This site asks a binder to cover a patch of aromatic and aliphatic side chains while also accommodating exposed backbone and charges of both signs around it. The target is a YozE SAM-like domain-containing protein from Gammaproteobacteria, and the binder is an antibody Fv.

Target sequence: MNEKTERYADEMFPSDYESWRYCIEGKCGQSLTPEFLQARIAILGDPHHEESRRFASLYGEPWREQVLAWFQRAADEAR

Starting design: VH: QVQLVQSGAEVKKPGASVKVSCKASGYTFTSYSINWMRQAPGQGLEWMGWIYTYLGHTTYADKFQGRVTFTLDTSISTAYMELSRLRSDDTAVYYCARAPAFILAGIFDYWGQGTLVTVSS VL: DVVMTQSPLSLPVTLGQPASISCRSSQSLLASGGNQLLHWYLQKPGQSPQLLIYLASNRDSGVPDRFSGSGSGTDFTLKISRVEAEDVGVYYCMQFIKLPGTFGQGTKLEIK

Predicted complex (target, then binder):
């Protein structure tokens, strides 16, 4: 396990894009494929979807926007 | 309406295994992890681990590593917890609870009704 | 493991009076970005636990405003401004800054 991975292991609430990527890829075991990323963007970008509304209720609208932006960045980089 | 419905109570002998089910309804199953907790009679709560419902990736508390297995059947929105080599101090009510996927903050907003597992000789 | 210590463990309260429950952790629960990874659950008699307060100070939807959470770092408090009969049960604080997630021992609130 490299130093970056060890540092992010205790960041259950990600502090930046790299920590967020580790949360998805390392902790959840989910590859950031274009198909997965587009599905997440569609859900979190829709303010009427139940998951998006619950996410905003728990974490706040600014955090929903931040996570959406991280998904969008990952999608752009995967092109 | 979000609901998690667990399988019924079980009585087991030491050395056996138990498998508890947790059927979810009223939400998108793959949008939330399933976490498992237990509560021994008259005692507090203990976190056992989680399963990420999209791909089935698991994390187990060290105490249970090697004895517990979490699985899924996403076609029926159901999670399972199997605990092996049971001993009397595994007697507890076992709970499933959901948490938002991809932010692992431990916010368990809906819980199953609990499953009593009694281990006695 | 992060140790969560609650006090008191037994809390008899007169209806309509305030109640306060303390939760102390063996290490800071402050995550990057400023969130405190401390949650409160209520387990009413014969029921499953239910989320009450998340991230130290946020009430879950449907939780009455007589409940409030506060604190930071290692010291957290749950307050009930006026206890009602429906508030009876066991209150647990829980941390998730570090795996395994761990709960306090519980505080049993009773009407005296």
């Amino acid at each position: 396990m490299n130093e970056k991975t060890e540092r992010y292991a205790d960041e259950m609430f990600p502090s930046d894009y790299e920590s967020w990527r580790y949360c998805i890829e390392g902790k959840c075991g989910q590859s950031l494929t274009p198909e997965f990323l587009q599905a997440r963007i569609a859900i979190l970008g829709d303010p009427h979807h139940e998951e998006s509304r619950r996410f905003a209720s728990l974490y706040g609208e600014p955090w929903r926007e931040q996570v959406l932006a991280w998904f969008q960045r990952a999608a752009d980089e995967a092109r | 309406q979000v609901q998690l419905v667990q399988s019924g109570a079980e009585v087991k002998k030491p050395g056996a295994s138990v498998k508890v089910s947790c059927k979810a309804s009223g939400y998108t199953f793959t949008s939330y992890s399933i976490n498992w907790m237990r509560q021994a009679p008259g005692q507090g709560l203990e976190w056992m681990g989680w399963i990420y419902t999209y791909l089935g990736h698991t994390t187990y508390a060290d105490k249970f590593q090697g004895r517990v297995t979490f699985t899924l059947d996403t076609s029926i929105s159901t999670a399972y917890m199997e605990l092996s080599r049971l001993r009397s101090d595994d007697t507890a009510v076992y709970y499933c609870a959901r948490a938002p996927a991809f932010i692992l903050a431990g916010i368990f907003d809906y819980w199953g009704q609990g499953t009593l597992v009694t281990v006695s000789s | 493991d992060v140790v969560m210590t609650q006090s008191p463990l037994s809390l008899p309260v007169t209806l309509g009076q305030p109640a306060s429950i303390s939760c102390r952790s063996s290490q800071s629960l402050l995550a990057s970005g400023g969130n405190q990874l401390l949650h409160w659950y209520l387990q009413k008699p014969g029921q499953s636990p239910q989320l009450l307060i998340y991230l130290a100070s946020n009430r879950d939807s449907g939780v009455p405003d007589r409940f409030s959470g506060s604190g930071s770092g290692t010291d957290f408090t749950l307050k009930i401004s006026r206890v009602e009969a429906e508030d009876v049960g066991v209150y647990y604080c829980m941390q998730f800054i570090k795996l395994p997630g761990t709960f306090g021992q519980g505080t049993k609130l009773e009407i005296k």

Numbering runs sequentially along each chain. At the start, heavy-chain F102, I103 and L104 in CDR-H3 lie against the nonpolar surface, with CDR-H2 beside the target's K27 to Q30 stretch and CDR-L1 over its F13. All structures and binding effects described here are computational predictions, not experimental results.

## Step 1: heavy-chain H57G

Heavy-chain H57, in CDR-H2, hydrogen-bonds to the backbone of the target's K27 and rests against its C28 and G29. With glycine there, the design ranks about the same, and the start remains the running best. Only a glancing contact with target C28 survives, which suggests that the histidine's interactions bring little net benefit.

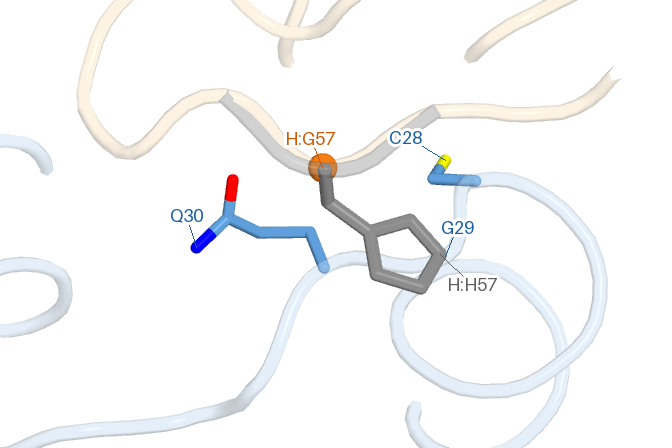
Heavy-chain H57G beside target C28, G29 and Q30, with the old side chain in gray, the new residue in orange and the target in blue. Dashes in these pictures mark polar contacts in a single prediction; the text follows the consensus of the predictions, so the two can differ.

## Step 2: heavy-chain D109N + light-chain I97R

Heavy-chain D109 forms a salt bridge with the target's R54, while light-chain I97 grazes target D10 and M12. The pair gives a poorer predicted binder and is set aside. The salt bridge is gone, the arginine finds no firm partner, and CDR-L1 loses contacts with target F13 and S15. Losing the charge pair is a plausible cause, though neither mutation is tested alone.

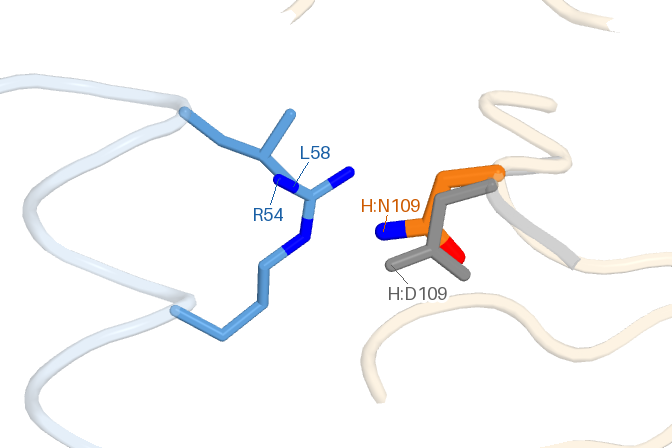
Heavy-chain D109N with target R54 and L58.

## Step 3: heavy-chain S31R + Y32F

In CDR-H1, S31 hydrogen-bonds to the target's E51, and Y32 lightly brushes target E50, E51 and R54. This variant ranks far lower. The model cannot place it reliably on the target, so there are no trustworthy contacts to explain the drop.

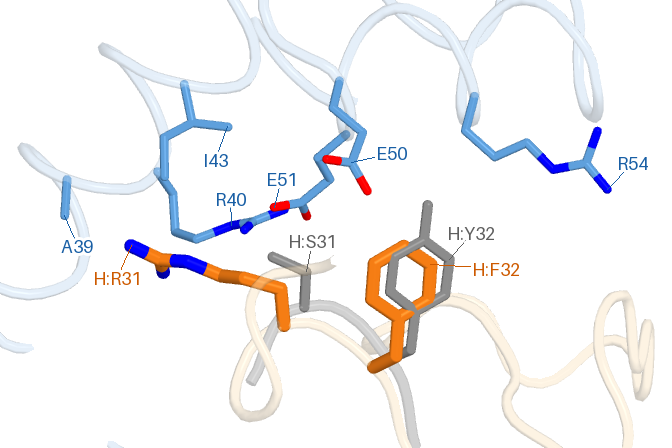
Heavy-chain S31R + Y32F with target R40, I43, E50, E51 and R54.

## Step 4: heavy-chain Y52P + R98Q + L104M

Heavy-chain Y52 lies on the target's C28 and Q30, and R98 sits near the like charge of target R54. Heavy-chain L104 touches target C23, K27 and C28 and makes a backbone hydrogen bond with M12. The combination is predicted to bind more weakly. Its pose is also uncertain, and any benefit of easing the charge repulsion cannot be separated from the other changes.

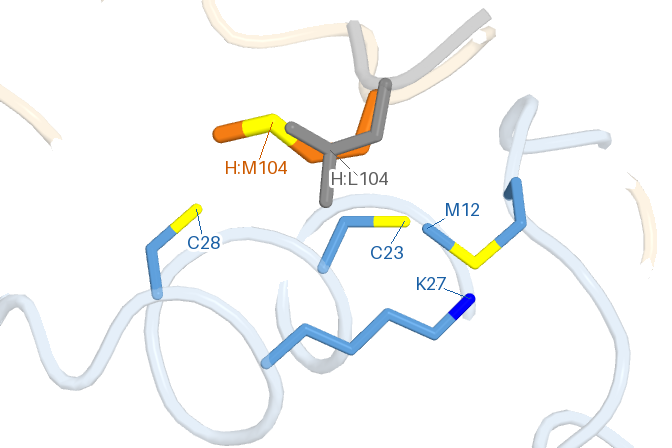
Heavy-chain L104M with target M12, C23, K27 and C28.

## Step 5: heavy-chain P100L + light-chain N35R

P100 in CDR-H3 contacts the target's L58 and Y59, and N35 in CDR-L1 contacts its F13. Together the mutations make a better predicted binder, which becomes the running best. The leucine meets target F55 and Y59, while the arginine spans target F13 and W63 and hydrogen-bonds to the Y59 backbone. Target M12 gains packing but loses its bond to heavy-chain L104. Fuller coverage of the aromatic patch probably helps, through either mutation or both.

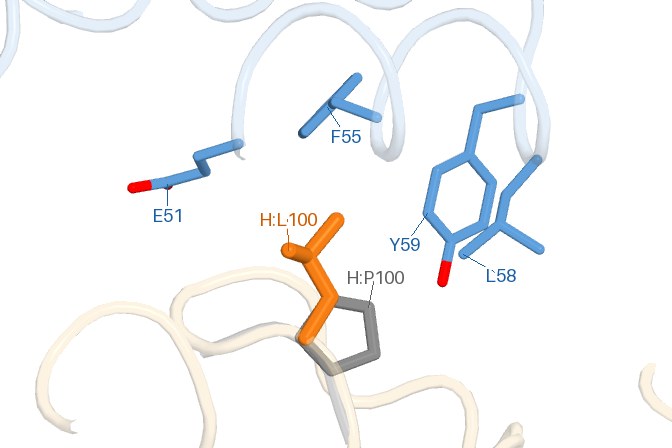
Heavy-chain P100L with target E51, F55, L58 and Y59.

## Step 6: heavy-chain L55N

Heavy-chain L55, in CDR-H2, leans on the target's Q30. Asparagine ranks higher and is carried forward. Its amide hydrogen-bonds to target Q30 and to the backbone of C28 and G29. The likely gain is in satisfying exposed polar groups that leucine could only lie beside.

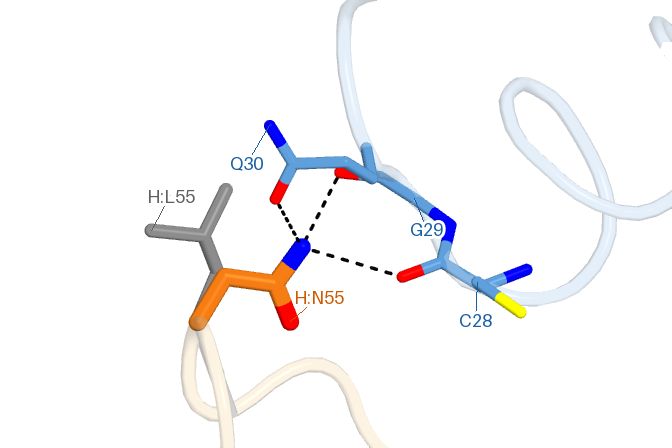
Heavy-chain L55N with target C28, G29 and Q30.

## Step 7: light-chain Y54T

This framework tyrosine rests on the target's L58 and hydrogen-bonds to the backbone of its S57 and L58. Threonine leaves the ranking essentially unchanged and is not kept. It retains only the bond to L58, but heavy-chain I107 now packs against that residue, perhaps compensating for the missing ring.

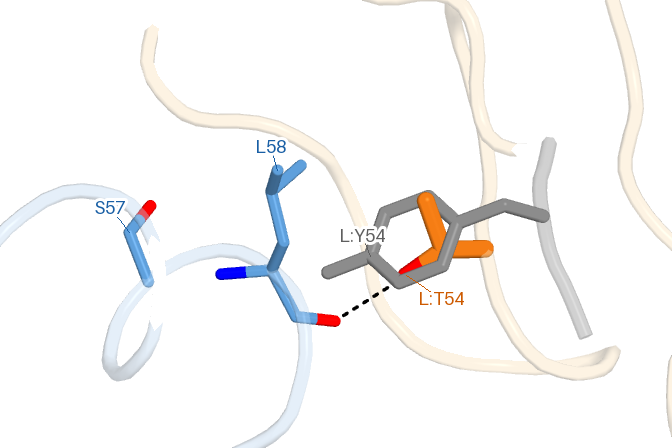
Light-chain Y54T with target S57 and L58.

## Step 8: heavy-chain D109E + light-chain L37K + F96R

Heavy-chain D109 pairs with the target's R54, while light-chain L37 and F96 cover target F13 and M12, respectively. Predicted binding is far weaker. Glutamate preserves the salt bridge and lysine still lies on F13, but arginine scarcely reaches M12. The likeliest cost is placing two positive charges against nonpolar surface, although the longer acid could contribute.

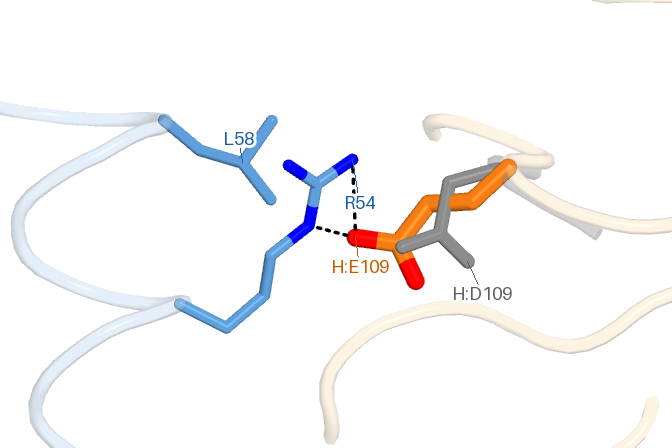
Heavy-chain D109E with target R54 and L58.

## Step 9: heavy-chain S31E + Y32K + light-chain G33T

In the running best, heavy-chain S31 bonds to the target's E51 and Y32 lies along target E50 and R54. Light-chain G33 just reaches target S15. The variant ranks lower, even though lysine forms salt bridges with target E50 and E51 and threonine contacts its F13 and S15. The new glutamate sits close to E51, and that repulsion, with lost packing on target M12 and W63, may outweigh the gains.

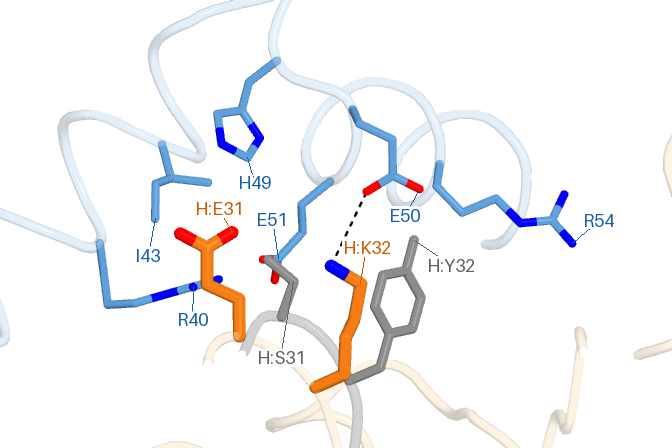
Heavy-chain S31E + Y32K with target I43, E50, E51 and R54.

## Step 10: light-chain G33L + R35L

Within CDR-L1, G33 skims the target's S15 and R35 lies across its F13 and W63. Two leucines make no appreciable difference to the ranking, so the running best stands. Light-chain L33 reaches target P62 and W63, and L35 keeps both aromatic contacts. This hints that packing matters more than charge at position 35.

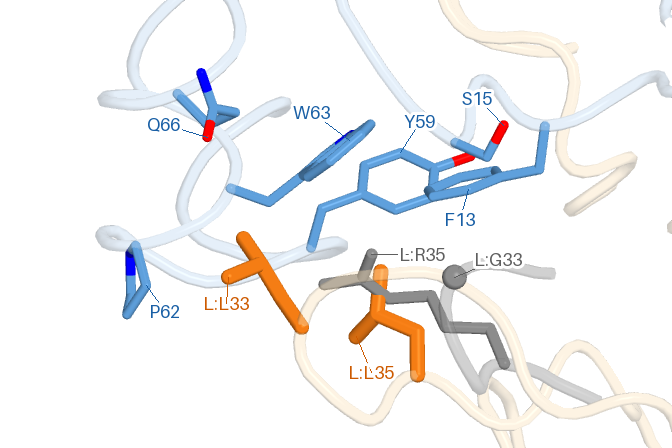
Light-chain G33L + R35L with target F13, S15, P62 and W63.

## Step 11: heavy-chain H57K

Heavy-chain H57 still bonds to the target's K27 backbone and touches its C28 and G29. The lysine variant is predicted to bind about as tightly and is not adopted. It reproduces those contacts, but since glycine was also tolerated, the simpler reading is that little depends on them.

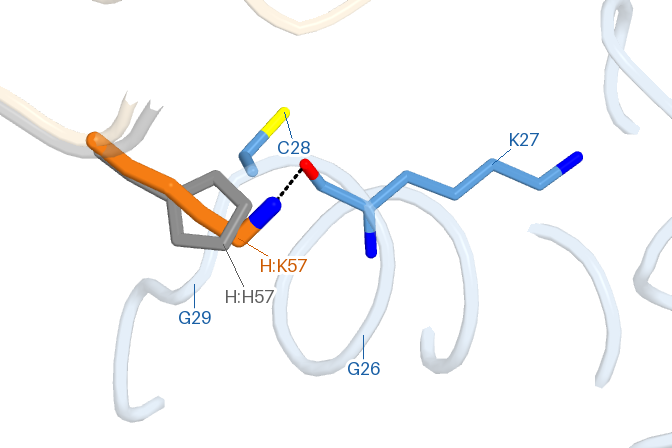
Heavy-chain H57K with target G26, K27, C28 and G29.

## Step 12: heavy-chain S31D + H57F

Both original residues make hydrogen bonds, S31 to the target's E51 and H57 to its K27 backbone. The result is a poorer predicted binder. Both replacements keep their packing but lose the bonds, and aspartate puts a negative charge beside E51. Given the tolerance seen at position 57, the aspartate is the stronger suspect.

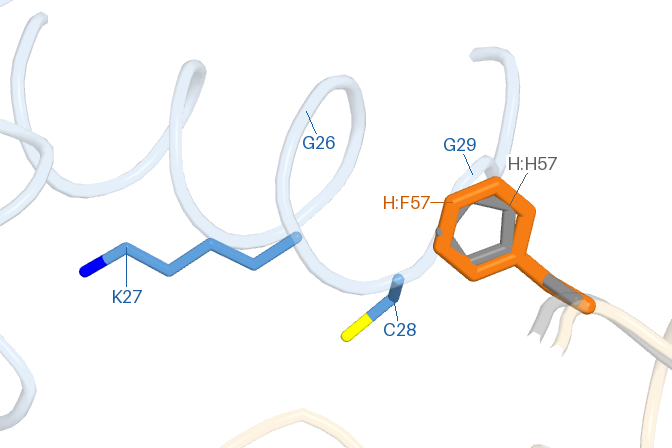
Heavy-chain H57F with target G26, K27, C28 and G29.

## Step 13: heavy-chain I103F

I103 in CDR-H3 sits among the target's F13, F55 and Y59. Phenylalanine ranks level with it, and isoleucine stays. The ring additionally reaches target P14, W63 and V67, so there appears to be room for it, but the contacts do not explain why wider coverage earns nothing.

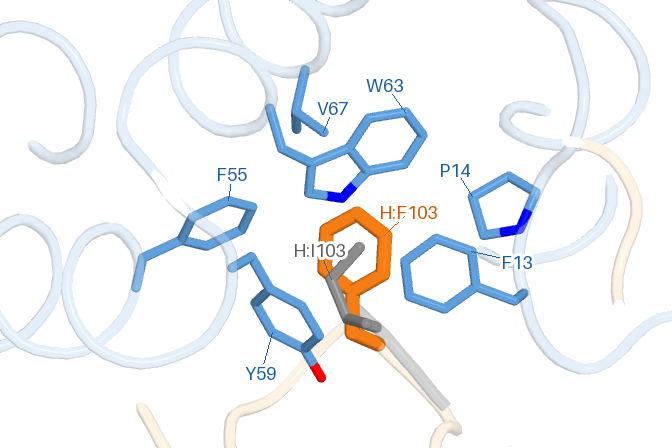
Heavy-chain I103F with target F13, P14, F55, Y59, W63 and V67.

## Step 14: heavy-chain Y32H + light-chain S32T

Heavy-chain Y32 rests against the target's E50 and R54, and light-chain S32 now hydrogen-bonds to target E11. This pair is predicted to bind more weakly. Threonine keeps the bond and adds contact with target S15, whereas histidine retains only a faint touch on E50. Loss of the tyrosine's packing seems the more probable cause.

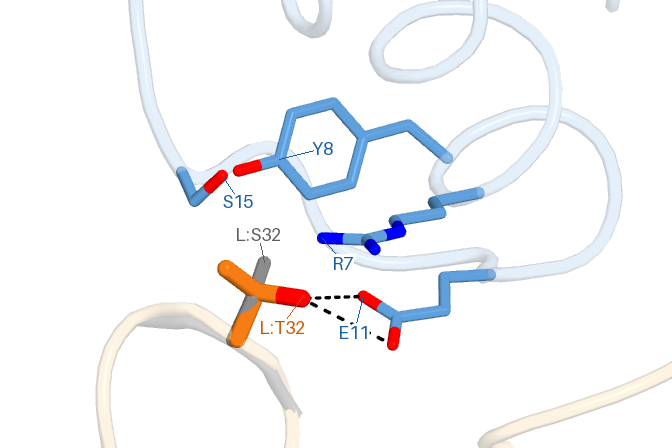
Light-chain S32T with target R7, Y8, E11 and S15.

## Step 15: light-chain S32P + K98S

Light-chain S32 bonds to the target's E11, and K98 in CDR-L3 contacts its D10. The ranking holds steady, and neither mutation is kept. Proline trades the hydrogen bond for packing against target S15, while the new serine only grazes target M12. Either the original contacts are worth little or the changes offset each other.

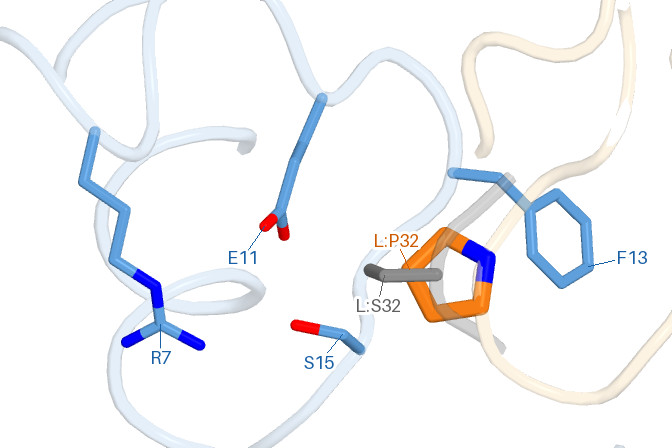
Light-chain S32P with target R7, E11, F13 and S15.

## Step 16: heavy-chain N55Y + L100I + light-chain R35L

Heavy-chain N55 bonds to the target's C28, G29 and Q30, and L100 touches target E51, F55 and Y59. Light-chain R35 covers target F13 and W63. With all three replaced, the design ranks lower. Tyrosine merely leans on Q30, isoleucine loses Y59, and leucine keeps both aromatic partners. The missing asparagine hydrogen bonds are the likeliest explanation, consistent with step 6.

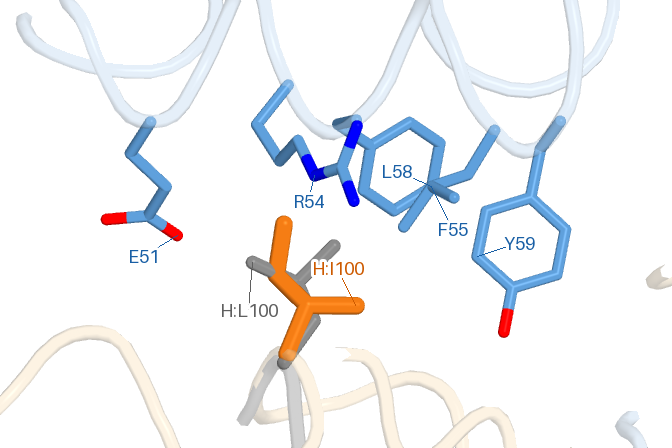
Heavy-chain L100I with target E51, R54, F55, L58 and Y59.

## Step 17: heavy-chain T28L + light-chain Y54F

Heavy-chain T28 sits at the fringe, near the target's H49 and E50, while light-chain Y54 bonds to the backbone of target S57 and L58. Predicted binding is much the same, leaving the running best in place. Leucine remains peripheral, and phenylalanine keeps the packing on L58 without the hydrogen bonds. As in step 7, the tyrosine looks replaceable.

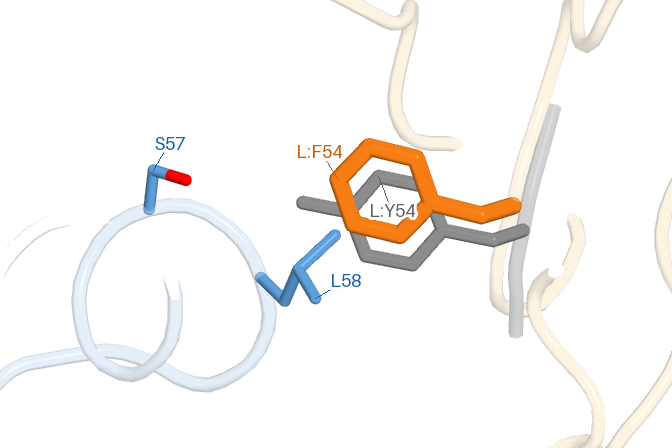
Light-chain Y54F with target S57 and L58.

## Step 18: light-chain S32P + R35F + D60E

Light-chain S32 bonds to the target's E11, R35 covers its F13 and W63, and D60 forms a salt bridge with its R54. This variant is predicted to bind more tightly and becomes the running best. Proline lies against target F13, P14 and S15, phenylalanine nestles among F13, Y59 and W63, and glutamate keeps the salt bridge. Better nonpolar coverage around F13 is a reasonable explanation. Proline brought no gain in step 15's pairing, however, and no single mutation can take the credit.

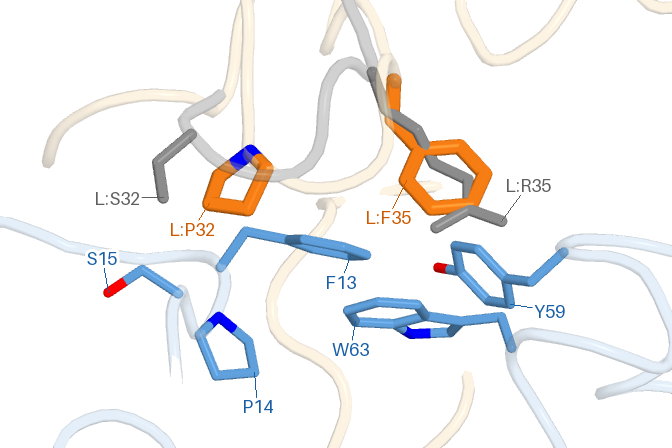
Light-chain S32P + R35F with target F13, P14, S15, Y59 and W63.

## What the predictions favor

The step 18 design is the best overall and ranks far higher than the start. Relative to that sequence, it carries heavy-chain L55N + P100L and light-chain S32P + N35F + D60E.

Final design: VH: QVQLVQSGAEVKKPGASVKVSCKASGYTFTSYSINWMRQAPGQGLEWMGWIYTYNGHTTYADKFQGRVTFTLDTSISTAYMELSRLRSDDTAVYYCARALAFILAGIFDYWGQGTLVTVSS VL: DVVMTQSPLSLPVTLGQPASISCRSSQSLLAPGGFQLLHWYLQKPGQSPQLLIYLASNRESGVPDRFSGSGSGTDFTLKISRVEAEDVGVYYCMQFIKLPGTFGQGTKLEIK

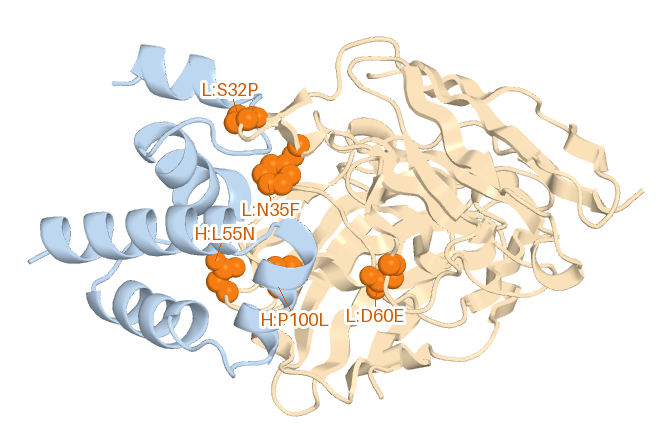
The whole final complex, with the target in pale blue, the binder in pale orange and side chains that differ from the start as orange spheres.

The predictions favor a nonpolar center. Heavy-chain L100, I103 and I107, with light-chain P32, F35 and L37, cover the patch around the target's F13, F55, Y59 and W63. Heavy-chain F102 and L104 extend that surface toward target I24 and C23, although F102 is never varied, and light-chain F96 and L99 cover target M12.

Around this center, they favor polar groups matched to their partners. The clearest case is asparagine at heavy-chain 55, bonding to the target's C28 to Q30 stretch. Evidence from combined mutations also supports keeping heavy-chain S31 and Y32 beside target E50 and E51, and heavy-chain D109 opposite target R54, where an acid at light-chain 60 joins it. Heavy-chain 57 and light-chain 54 are more forgiving, and heavy-chain 103 accepts isoleucine or phenylalanine.

The poorer predicted binders suggest what to avoid: charge at heavy-chain 31, loss of the tyrosine beside it, a bulky hydrophobic residue at heavy-chain 55, and positive charges at light-chain 37 and 96, against the target's F13 and M12.